# Side-chain changes in a nanobody against a SnoaL-like protein

The target, a SnoaL-like domain-containing protein from Gammaproteobacteria: MTTSETTIRAYIDAYNAFDIGKMCSLMHDDILFENITGEAVNLRTSGLDEFRQTAEQGKVWFSERLQTIKRIEDAGSHNVVEISYTAIVAVDLPNGLKKGDDLSLEGVSHFYITDGKISILRDFS

The starting nanobody, numbered sequentially rather than by an antibody scheme: QVQLVESGGGLVQAGGSLRLSCAASGSDSSLYAYGWYRQAPGKQRELVAAIIGVKFILYADSVKGRFTLSRDNAKNTVYLQMNSLKPEDTAVYYCNVLDDEEYWGQGTQVTVSS

Structure prediction before any mutation:
Amino acid sequence: MTTSETTIRAYIDAYNAFDIGKMCSLMHDDILFENITGEAVNLRTSGLDEFRQTAEQGKVWFSERLQTIKRIEDAGSHNVVEISYTAIVAVDLPNGLKKGDDLSLEGVSHFYITDGKISILRDFS
Amino acid sequence: QVQLVESGGGLVQAGGSLRLSCAASGSDSSLYAYGWYRQAPGKQRELVAAIIGVKFILYADSVKGRFTLSRDNAKNTVYLQMNSLKPEDTAVYYCNVLDDEEYWGQGTQVTVSS
Repeated sequence: MTTSETTIRAYIDAYNAFDIGKMCSLMHDDILFENITGEAVNLRTSGLDEFRQTAEQGKVWFSERLQTIKRIEDAGSHNVVEISYTAIVAVDLPNGLKKGDDLSLEGVSHFYITDGKISILRDFS
Repeated sequence: QVQLVESGGGLVQAGGSLRLSCAASGSDSSLYAYGWYRQAPGKQRELVAAIIGVKFILYADSVKGRFTLSRDNAKNTVYLQMNSLKPEDTAVYYCNVLDDEEYWGQGTQVTVSS
């Protein structure tokens, strides 16, 4: 198991555990995070403070969440990780979703790892 | 406690683009349950696009591929990029945010001429 793969799996485990502190500990202080839907960046954070603030909000909207790694590919400059996402909604939402509803999507994450820590994370769906 | 100010509406020819903005103030900048709705004269308000947290984005079928929801946490602002506009997109567009209560903006008019 490569050092990069170990870091990726540790990050996903922390995400699944809602362990924001552990997620941040695996990242550089200058972390760039982007969430991309189709071709549009719908959220970007720069640095750990912005990332932590965003990550803490996930605890509000979901009672359960799970990223399942389907495949890890070493693309040289980064790792390409195919992921299945599931979550359970924690509150009623104005868009018609109700507490207890299941959400799922398929996506790909690009992990750029420098000196054993994540420097760029891009989530595609 | 949350105040929403929409902007970016206007008159545009069919095929054109507009970008709507919704600036949120008076609360935590990390609001994750928000969206855009629209209401044409004589019709019921309908969902256009909504986001839950970071990853789960819902679009009305009529706007998929043409409209993109995004946000800028540093500015407490959410955006709706509207491309390939059609006369059928003519409506008042409202942003909505859920905190402890639902909050709505006052709306911004989008008019698409043929």

The site spanned a target helix bearing Trp61, strands including Asn35, Asn42 and Leu103, and a loop around Leu93 and Pro94. The nanobody's CDR2 lay against the strands, with CDR1 at the helix and CDR3 at the loop. All structures and outcomes here were computed predictions, not laboratory measurements. Each step altered the parent sequence, meaning the best nanobody so far.

## 1. A50D/E102L

Ala50 in CDR2 grazed target Asn95, and Glu102 in CDR3 grazed target Pro94. With A50D/E102L, predicted binding improved, and both changes were kept. Asp50 hydrogen-bonded to Asn95, while Leu102 packed against Pro94, whose nonpolar ring plausibly suited leucine better than glutamate. Either change could have been responsible.

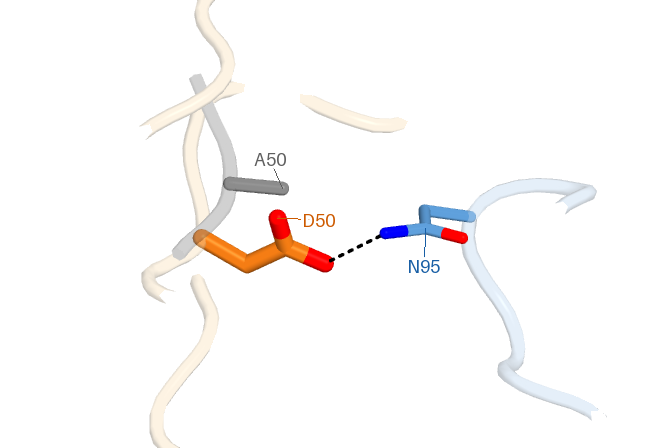
A50D beside target Asn95, with the old side chain gray, the new one orange and target residues blue. Dashes in these pictures mark polar contacts in a single prediction; the description keeps to bonds found in a majority of the models.

## 2. A33V/L58I/L98F

Ala33 in CDR1 rested on target Trp61. Leu58 in CDR2 brushed target Asn95 and Leu97, and Leu98 in CDR3 brushed target Val91 and Leu93. With A33V/L58I/L98F in place, modelled binding was stronger than for the parent sequence, and all three were carried forward. Val33 and Ile58 kept their predecessors' contacts, but Phe98 packed against target Trp61, Leu93 and Pro94. An aromatic ring bridging these hydrophobic residues was the likeliest explanation, though it was not isolated.

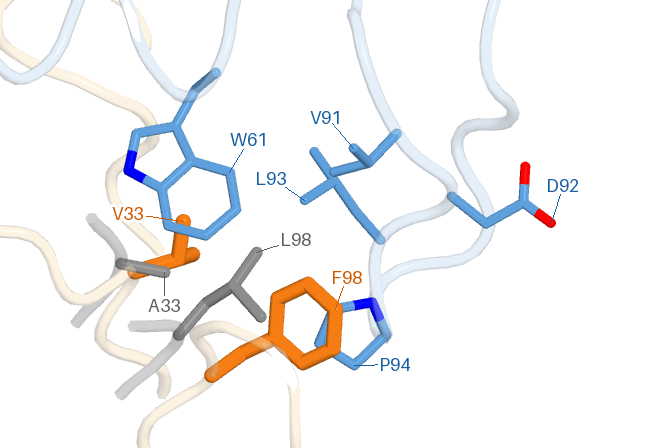
L98F and A33V with target Trp61, Leu93 and Pro94.

## 3. Y32G/Y34W

In CDR1, Tyr32 lightly touched target Gln57 and Trp61, and Tyr34 made no lasting contact. The predicted outcome of Y32G/Y34W was a gain of affinity, and the pair was retained. Gly32 only skimmed Trp61 and Trp34 made no stable contact, so the contacts did not explain the gain. Glycine may have let the loop settle against the helix.

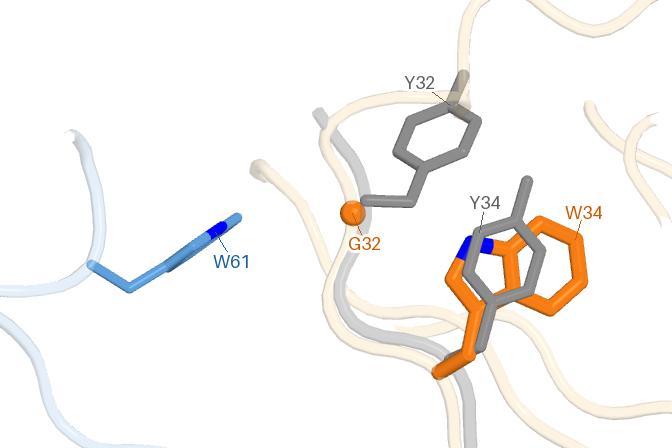
Y32G and Y34W near target Trp61.

## 4. G53A/Y59R

Gly53 in CDR2 lay close to target Gln57, Gly58, Trp61 and Phe62, and Tyr59 grazed target Asn42. The modelled interaction of G53A/Y59R lost strength against the parent sequence, which was kept. Ala53 packed on Gln57 and Phe62, while Arg59 brushed target Thr37. Even a methyl group may have crowded the helix, although the arginine could also have been responsible.

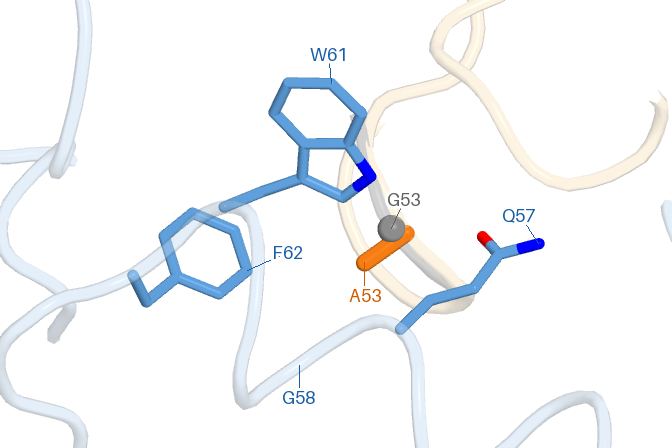
G53A among target Gln57, Gly58, Trp61 and Phe62.

## 5. G32R/D50E

Gly32 skimmed target Trp61, and Asp50 hydrogen-bonded to target Asn95. Predicted affinity for G32R/D50E was greatly diminished, and the variant was discarded. No reliable binding arrangement emerged, so new contacts could not be assigned. Both longer, charged side chains may have lacked room.

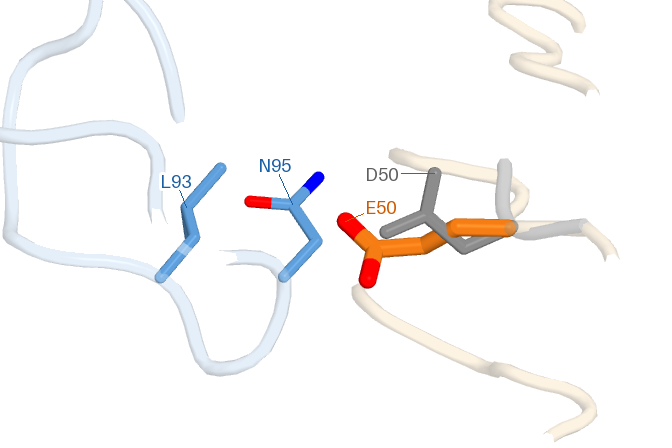
D50E, overlaid on the parent's pose, with target Leu93 and Asn95.

## 6. I57P/D99A

Ile57 in CDR2 packed against target Asn42, and Asp99 in CDR3 grazed target Trp61. I57P/D99A was expected to leave the nanobody less able to bind, and was set aside. Pro57 merely brushed target Thr37, Ala99 still grazed Trp61, and the nanobody's Leu31 lost its packing on target Gln57. Proline, which restricts the backbone and lacks an amide hydrogen, may have distorted CDR2.

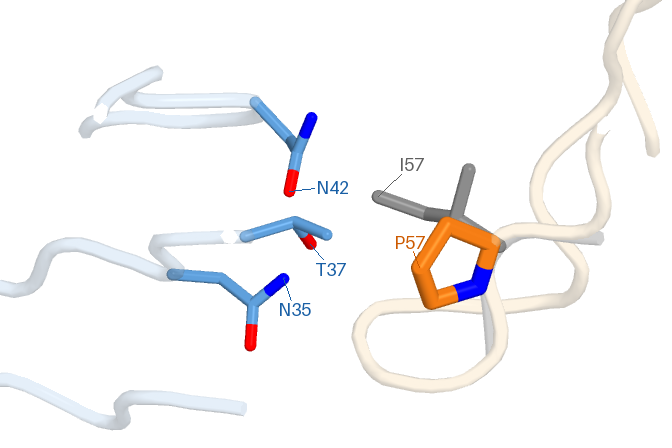
I57P near target Asn35, Thr37 and Asn42.

## 7. G32S/N96L

Gly32 had marginal contact with target Trp61, as did Asn96 in CDR3 with target Pro94. With G32S/N96L, predicted binding weakened, and the parent sequence stood. Ser32 packed on target Gln57 and Leu96 on Pro94, while framework Thr68 left target Ala40. The new contacts did not account for the decline; losing glycine's flexibility was one possible cause.

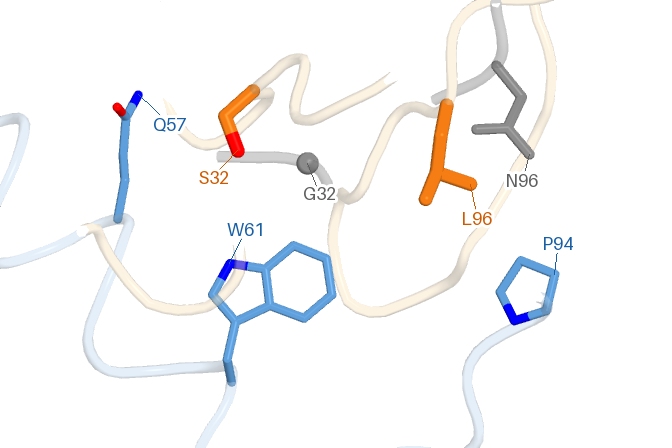
G32S and N96L with target Gln57, Trp61 and Pro94.

## 8. D50A/D100E

Asp50 packed against target Asn95 and hydrogen-bonded to it, whereas Asp100 in CDR3 had no persistent contact. With D50A/D100E in place, computed binding was stronger, and the variant became the parent sequence. Ala50 still packed on Asn95, and Glu100 remained uninvolved. The nanobody's Leu31, Val33 and Tyr37 gained packing on target Thr54, Leu93 and Asn95 respectively, while Lys55, Ile57 and Thr68 lost some. Alanine perhaps allowed a closer fit without burying a charge. Its return suggested that the gain in step 1 owed more to Leu102.

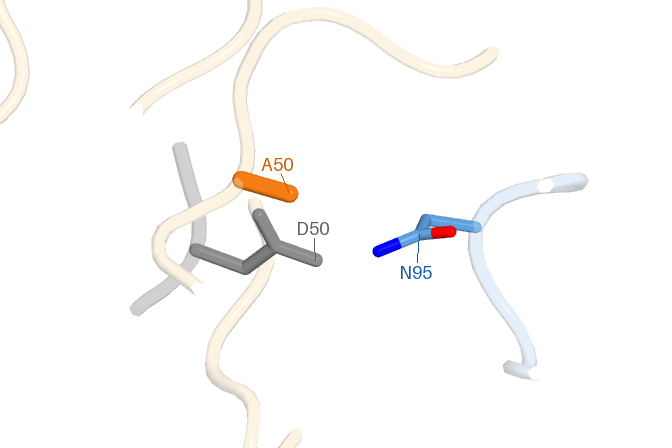
D50A beside target Asn95.

## 9. G53D/I58L/L102G

Gly53 grazed target Trp61, Ile58 packed on target Leu97, and Leu102 on target Pro94. The predicted outcome of G53D/I58L/L102G was a large loss of affinity, and none was kept. Asp53 formed a hydrogen bond with target Tyr15 and a salt bridge with target Arg65, Leu58 moved to target Asn95, and Gly102 lost contact. The nanobody shifted, and its Leu31 and Val33 left target Trp61. The new polar bonds apparently could not repay the disrupted fit.

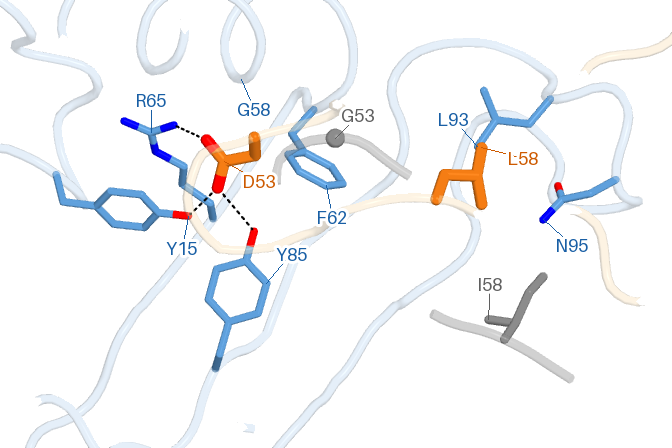
G53D and I58L with target Tyr15, Phe62, Arg65 and Asn95.

## 10. F56I/I58T

Phe56 in CDR2 nestled among target Phe62, Ala87, Leu103, Ser104 and Leu105, and Ile58 lay on target Leu97. The modelled interaction of F56I/I58T lost much of the parent's strength, and the variant was dropped. Ile56 reached only target Phe62, Tyr85 and Leu103, while Thr58 just brushed target Asn95. Both smaller side chains probably gave up useful hydrophobic packing.

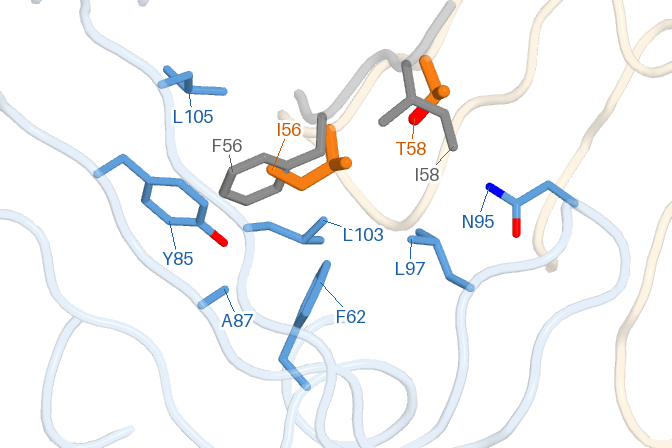
F56I and I58T with target Phe62, Tyr85, Asn95, Leu97 and Leu103.

## 11. S29N/A50P

Ser29 in CDR1 had no stable contact, and Ala50 packed on target Asn95. Predicted affinity for S29N/A50P fell far below that of the parent sequence, which remained. Asn29 stayed uninvolved and Pro50 still met Asn95, but the nanobody's Ile58 left target Leu97. So small a difference in contacts hardly explained the loss; proline may have strained the strand leading into CDR2.

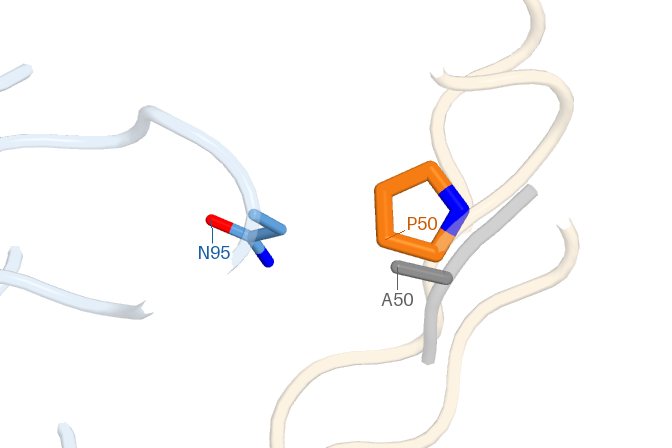
A50P beside target Asn95.

## 12. G32T/F56I

Gly32 skimmed target Trp61, and Phe56 occupied the pocket between target Phe62 and Leu105. G32T/F56I was expected to leave the nanobody far less able to bind, and was not adopted. Thr32 packed on target Gln57 and Gly58 and hydrogen-bonded to Trp61, but the nanobody's Leu31 lost its backbone bond to that residue. Ile56 again missed target Ala87, Ser104 and Leu105. A second large loss with F56I pointed toward an underfilled pocket.

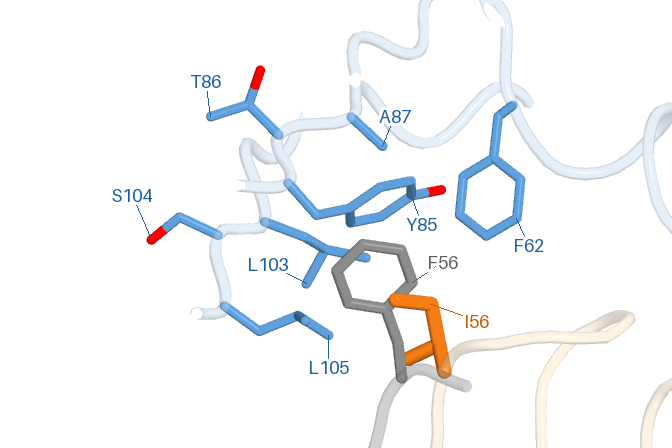
F56I among target Phe62, Tyr85, Ala87, Leu103 and Leu105.

## 13. G32Q/I57V

Gly32 lay lightly against target Trp61, and Ile57 now packed on target Thr37. With G32Q/I57V, computed binding weakened, and the parent sequence was retained. Gln32 hydrogen-bonded to Trp61 and to the backbone of target Thr54 and Gly58, while Val57 only grazed target Thr37 and Asn42. The nanobody's Leu31 again lost its hold on Thr54 and Trp61, suggesting that a side chain at position 32 competed with its neighbour.

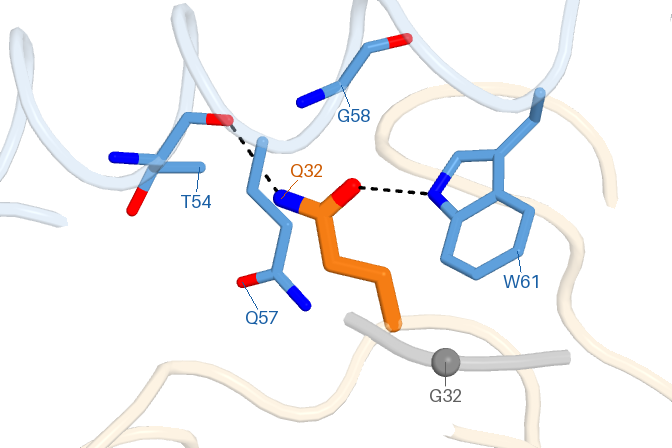
G32Q with target Thr54, Gln57, Gly58 and Trp61.

## 14. F56M/I58F

Phe56 sat in its hydrophobic pocket, and Ile58 rested on target Leu97. With F56M/I58F in place, predicted binding was much weaker, and both changes were discarded. Met56 kept target Phe62, Leu103 and Leu105 but lost Ala87 and Ser104, and Phe58 found no lasting partner. Hydrophobicity alone seemed insufficient: flexible methionine may have replaced a flat ring poorly, and the ring at position 58 may not have fitted.

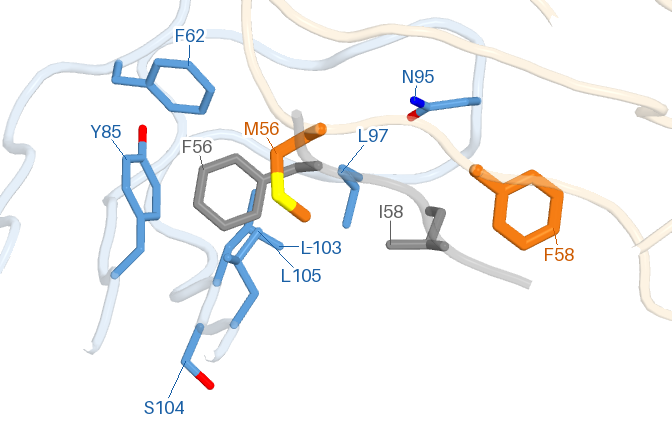
F56M and I58F with target Phe62, Leu97, Leu103 and Leu105.

## 15. F56R/F98D

Phe56 filled the pocket beside target Phe62, and Phe98 bridged target Trp61, Leu93 and Pro94. The predicted outcome of F56R/F98D was a severe loss of affinity, leaving the parent sequence in place. The variant could not be positioned on the target with confidence. Putting charges into two largely nonpolar patches presumably sacrificed packing and added a cost for shedding water.

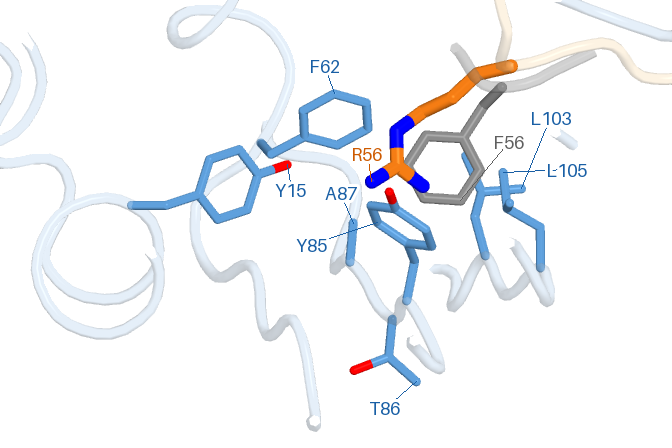
F56R, overlaid on the parent's pose, with target Phe62, Tyr85, Leu103 and Leu105.

## 16. I52V/F56W

Ile52 in CDR2 packed on target Trp61, Phe62, Leu93 and Leu97, next to the pocket holding Phe56. The modelled interaction of I52V/F56W roughly kept the strength of the parent sequence, without displacing it. Val52 lost Leu97, while Trp56 preserved all the phenylalanine's contacts and added target Tyr85 and Thr86. The pocket appeared to accept a larger aromatic ring, although opposing effects of the two changes could have cancelled.

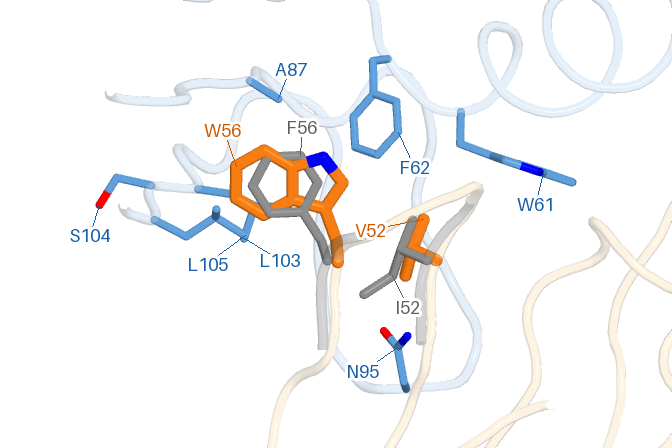
F56W and I52V with target Trp61, Phe62, Ala87, Leu103 and Leu105.

## What the predictions favored

The best design came from step 8 and carried Y32G/A33V/Y34W/L58I/L98F/D100E/E102L. It had a confidently modelled interface and was predicted to bind far better than the starting nanobody.

Its sequence: QVQLVESGGGLVQAGGSLRLSCAASGSDSSLGVWGWYRQAPGKQRELVAAIIGVKFIIYADSVKGRFTLSRDNAKNTVYLQMNSLKPEDTAVYYCNVFDEELYWGQGTQVTVSS

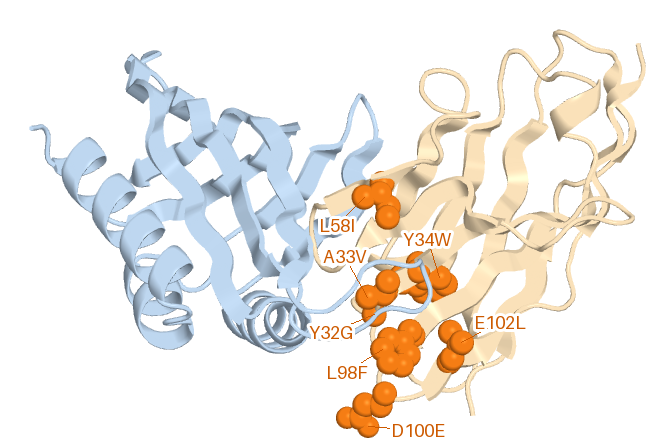
The whole final complex, with the target pale blue, the nanobody pale orange and side chains differing from the start as orange spheres.

The predictions favored an aromatic residue at nanobody position 56, in the pocket lined by target Phe62, Ala87, Leu103 and Leu105. They also favored hydrophobic cover of target Trp61, Leu93, Pro94 and Leu97, supplied by Val33, Ile52, Ile58, Phe98 and Leu102. The nanobody's Val54 and Arg71 hydrogen-bonded to target Asn35 and Asn42, and its Lys55 formed a salt bridge with target Asp123, although these three positions were never varied.

Small residues were preferred where the fit seemed close: glycine at nanobody positions 32 and 53, and alanine at 50. Since changes always came in groups, each preference remained an inference. On that evidence, the predictions argued against proline at 50 or 57, a non-aromatic residue at 56, charge in the hydrophobic patches, and new polar bonds gained at the expense of existing packing.